# Mutating a minibinder against a GatB/YqeY domain

An arginine projected from a helix of the target, a GatB/YqeY domain-containing protein from Pseudomonadota, offering a binder a charged tip to pair with and a hydrocarbon stem to lie against. A 93-residue helical minibinder was modelled against the surface around it. All structures and binding effects described here were computed, with nothing measured.

Target sequence: MSLFDQLNEEMKLAMRAKDKPRLGVIRMAVSAIKLAKIDNQAEMSEADVLALITKMIKQRKESVAMFTDGGRDDMAANEQAEILVLEEFLPQALSADEIAQLIADAIAQTGAASMADMGKVMGILKPQMQGKADLGQVSGQVRAALNA

Starting binder: SEEERRAREKAEAEEALDNVMRAVEGILDEFEDAKNIRAAKAIGRSLAKAVRQAKRLGAAIQSGDEPFVDVARALRRVRRRLLRALRRFRRAQ

On the binder's first helix, Met21 and Glu25 met that arginine, target Arg27, while Leu28 rested against target Ser31 and Lys34, and Phe31 against target Ile38. From the second helix, Ile37, Leu47 and Val51 touched target Gln41, Leu35 and Met28, respectively. Binder Lys55 paired with target Glu79 and Glu82, and Asp65, in a binder loop, with target Arg72.

Each trial made a mutation in the reference, meaning the best binder so far, and was judged against it.

1. Lys55Arg, on the second helix, raised predicted affinity sharply and became the reference. Like the lysine, the arginine formed salt bridges with target Glu79 and Glu82 and sat near the positive charge of target Arg60, but it gave up the packing against target Met28. Its broad guanidinium group may have engaged the carboxylates better, although the contacts alone did not explain so large a gain.

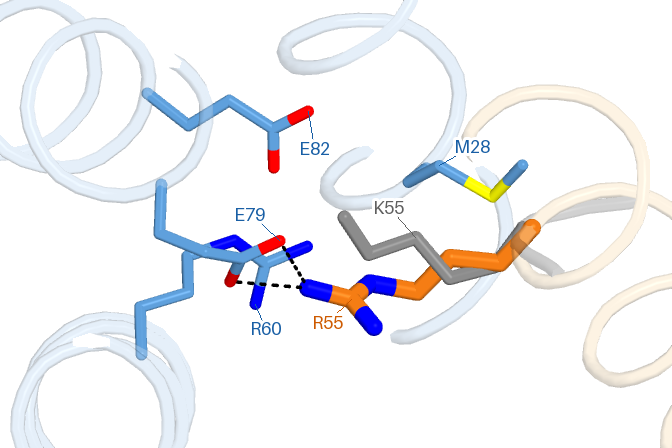
Lys55Arg, with the old side chain in gray, the new one in orange, and target Met28, Arg60, Glu79 and Glu82 in blue. Each close-up shows one of several predicted models, with close polar atoms joined by dashes; the description keeps to bonds found in a majority of the models.

2. Asp18Met, on the first helix, was predicted to destabilize the complex severely. The aspartate had formed a salt bridge with target Arg27, and the methionine variant could not be placed on the target with confidence. An uncharged side chain cannot replace an ion pair, which suggested that this pairing helped to position the binder. Asp18 was kept.

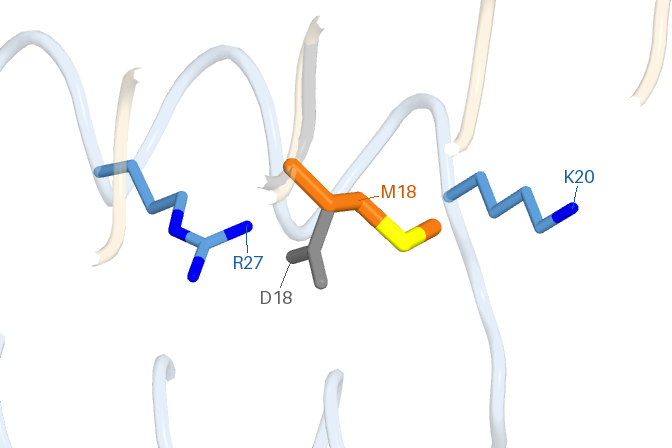
Asp18Met, overlaid on the reference pose, with target Lys20 and Arg27.

3. With Ala59Arg, on the second helix, predicted affinity increased. The alanine had only grazed target Met75, whereas the arginine lay against it, hydrogen-bonded to target Ser63 and formed a salt bridge with target Glu79. Binder Gln62 also gained contact with target Asn78. A long side chain with a positive tip seemed to suit this partly nonpolar, partly acidic patch, and the mutation was carried forward.

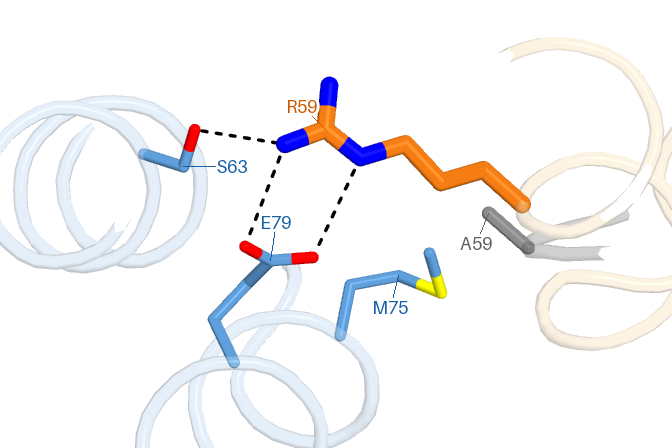
Ala59Arg with target Ser63, Met75 and Glu79.

4. Ala40Lys, earlier in the second helix, left predicted affinity essentially unchanged. The lysine leaned on target Ile38, which the alanine had scarcely reached. The added contact may have been too peripheral to repay the cost of ordering a flexible side chain, and the reference retained Ala40.

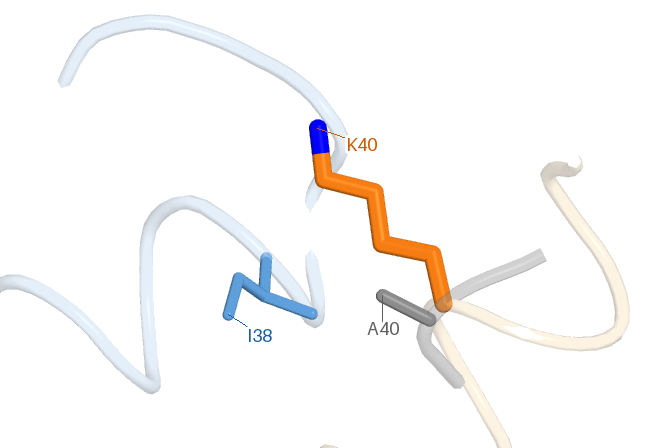
Ala40Lys beside target Ile38.

5. Arg22Asp, on the first helix, performed about as well as the reference in silico. A glancing contact with target Arg27 became a salt bridge, but binder Glu14 lost its own bridge to target Lys20. The gain and loss may have cancelled, a reason to inspect the whole interface after a charge reversal. The mutation was not adopted.

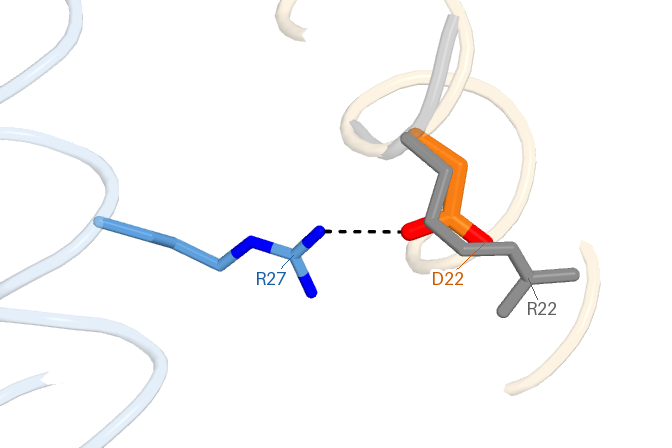
Arg22Asp beside target Arg27.

6. Phe31Ile, late in the first helix, was predicted to stabilize the complex and entered the reference. Although the phenylalanine had touched target Ile38 in the starting design, it had no consistent target contact by this stage. The isoleucine packed against Ile38. Its compact, branched shape probably fitted that nonpolar neighbor more readily than a large, flat ring did.

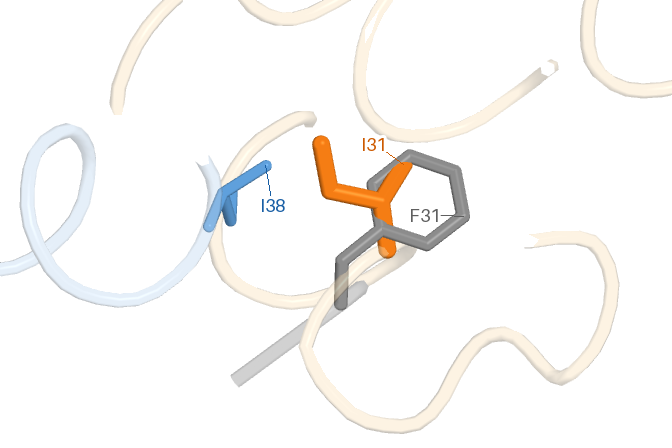
Phe31Ile next to target Ile38.

7. Predicted affinity held steady with Lys41Arg, on the second helix. The lysine had brushed target Ile38, Asp39 and Gln41, and the arginine donated a hydrogen bond to the backbone of Asp39. Such a bond often merely replaces one to water, which could explain the lack of benefit. Lys41 stayed.

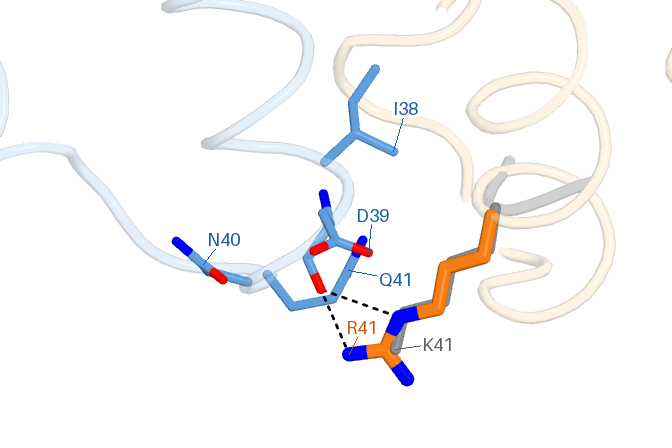
Lys41Arg with target Ile38, Asp39, Asn40 and Gln41.

8. Ile37Glu, near the start of the second helix, made no appreciable difference to predicted affinity. Either side chain rested against Gln41 in a target loop, so this contact apparently did not require a hydrophobic residue. The reference was unchanged.

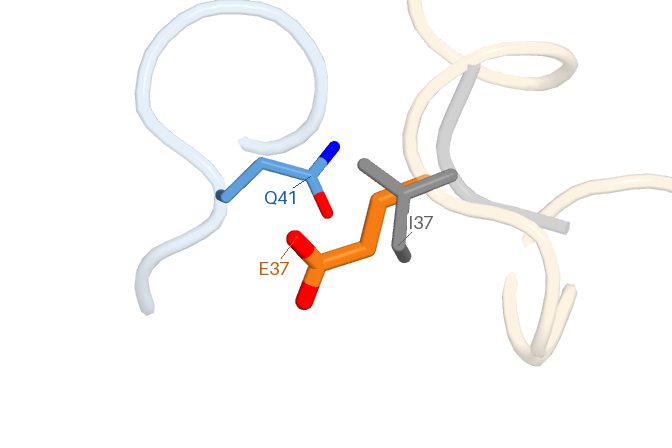
Ile37Glu next to target Gln41.

9. Glu32Tyr, on the first helix, neither outperformed nor underperformed the reference in silico. The glutamate's salt bridge with target Lys37 gave way to packing and a backbone hydrogen bond with that lysine, plus a hydrogen bond to target Glu43. Binder Asp33 took over the pairing with Lys37, perhaps compensating for the missing charge. Richer contacts brought no clear advantage, and Glu32 remained.

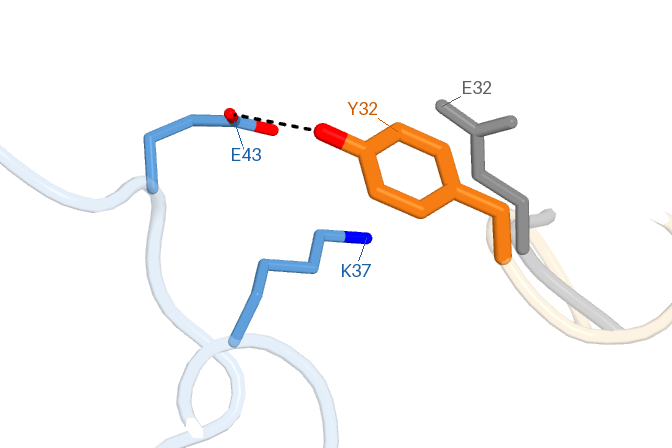
Glu32Tyr with target Lys37 and Glu43.

10. After Glu25Gln, on the first helix, predicted affinity was much as before. The salt bridge with target Arg27 was exchanged for a hydrogen bond to target Ser31, and binder Arg22 now lay near the similarly charged Arg27. The acid at position 25 thus appeared dispensable, at least when another polar contact replaced it. The variant was set aside.

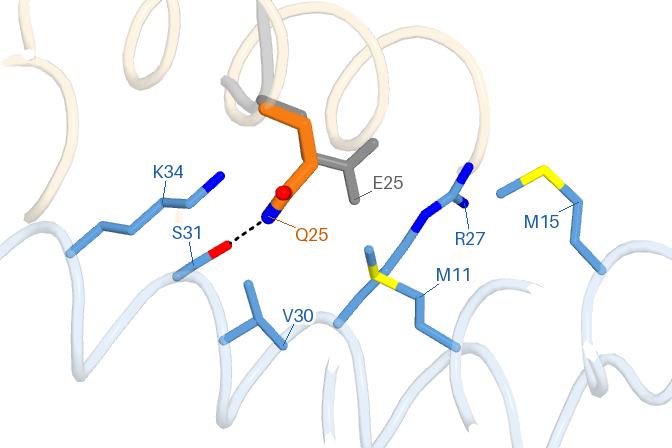
Glu25Gln amid target Met11, Met15, Arg27, Val30, Ser31 and Lys34.

11. Gln62Asn, late in the second helix, was predicted to leave the complex about as stable. The glutamine had touched target Met75 and Asn78, while the shorter asparagine reached only Met75. This implied that the Asn78 contact contributed little. The reference kept Gln62.

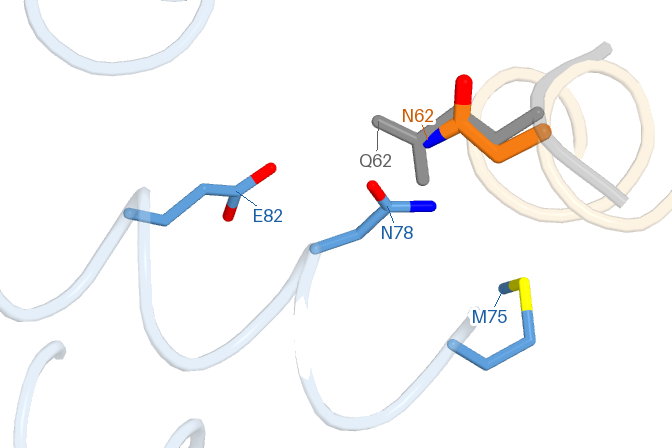
Gln62Asn with target Met75, Asn78 and Glu82.

12. Leu28Ala, on the first helix, underperformed in silico and was dropped. The leucine had spread across target Ser31, Lys34 and Leu35, but the alanine touched only Lys34. New packing between binder Glu25 and target Arg27 did not make up the difference. The leucine's bulk was probably needed to fill the space between successive turns of the target helix.

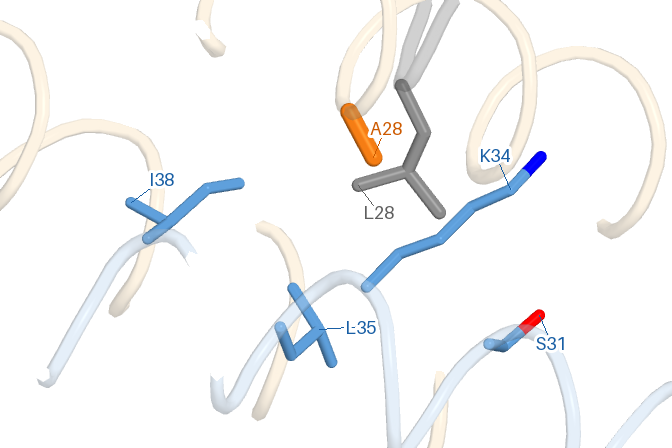
Leu28Ala with target Ser31, Lys34, Leu35 and Ile38.

13. With Met21Arg, also on the first helix, predicted affinity fell steeply. The methionine had nestled against target Arg27 and Met28, whereas the arginine found no lasting partner, although binder Glu25 again gained packing against Arg27. The likely cause was the loss of a nonpolar contact, compounded by placing a positive charge near the target's own. Met21 was retained.

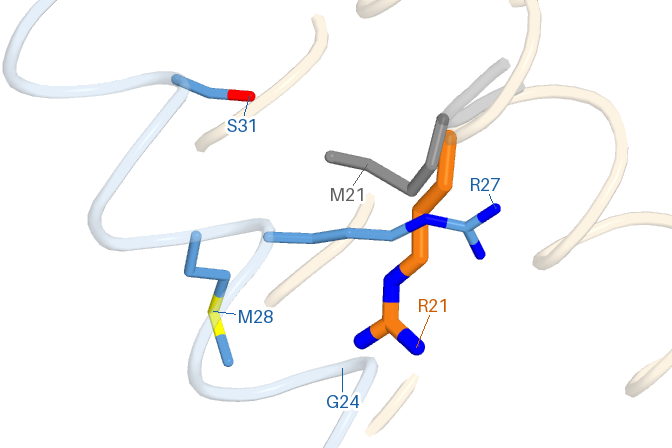
Met21Arg with target Gly24, Arg27, Met28 and Ser31.

14. Leu47Val, midway along the second helix, roughly matched the reference in silico. The valine preserved the contact with target Leu35, which binder Ala48 now also touched. Binder Glu25 gained packing against target Arg27, and binder Arg55 recovered a salt bridge with target Glu82 that had lapsed in the reference. These adjustments may have offset the smaller side chain. The mutation was not taken forward.

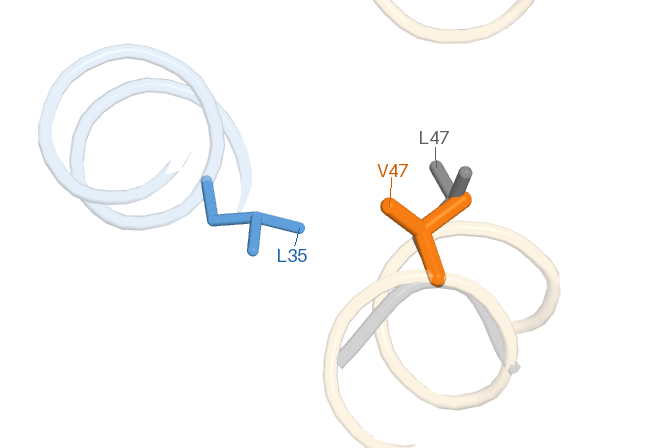
Leu47Val beside target Leu35.

15. Glu32Asp, on the first helix, had little effect on predicted affinity. The shorter aspartate still formed the salt bridge with target Lys37. Taken with the tyrosine variant, this suggested a position tolerant of changes in both size and charge. The reference stood.

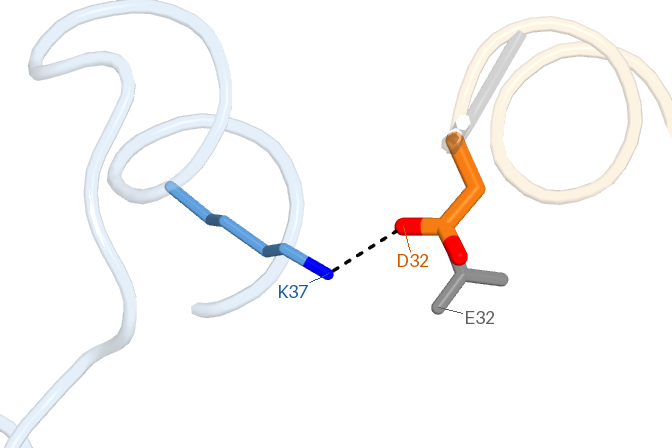
Glu32Asp next to target Lys37.

The best design overall was Phe31Ile+Lys55Arg+Ala59Arg. It far outperformed the starting binder in silico, and its interface was predicted with confidence.

Final binder: SEEERRAREKAEAEEALDNVMRAVEGILDEIEDAKNIRAAKAIGRSLAKAVRQARRLGRAIQSGDEPFVDVARALRRVRRRLLRALRRFRRAQ

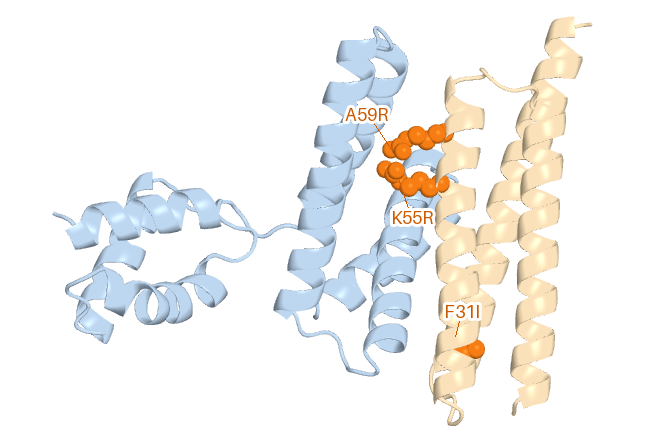
The whole final complex, with the target in pale blue, the binder in pale orange, and side chains that differ from the start as orange spheres.

Against this target, the predictions favored a nonpolar strip flanked by complementary charges. On the binder's first helix, that meant an acid at position 18 for target Arg27, a flexible hydrophobic residue such as methionine at 21 for target Arg27 and Met28, leucine-sized bulk at 28 for target Ser31, Lys34 and Leu35, and a branched aliphatic residue at 31 for target Ile38. On the second helix, they favored arginines at 55 and 59, paired in the final model with target Glu79, with Arg59 also lying against target Met75.

Binder positions 22, 25, 32, 37, 40, 41, 47 and 62 accepted the substitutions tried with little predicted effect, even when new contacts appeared. The changes to avoid, according to the predictions, were replacing the acid at 18 with a nonpolar residue, putting a positive charge at 21, and trimming position 28 to a small side chain.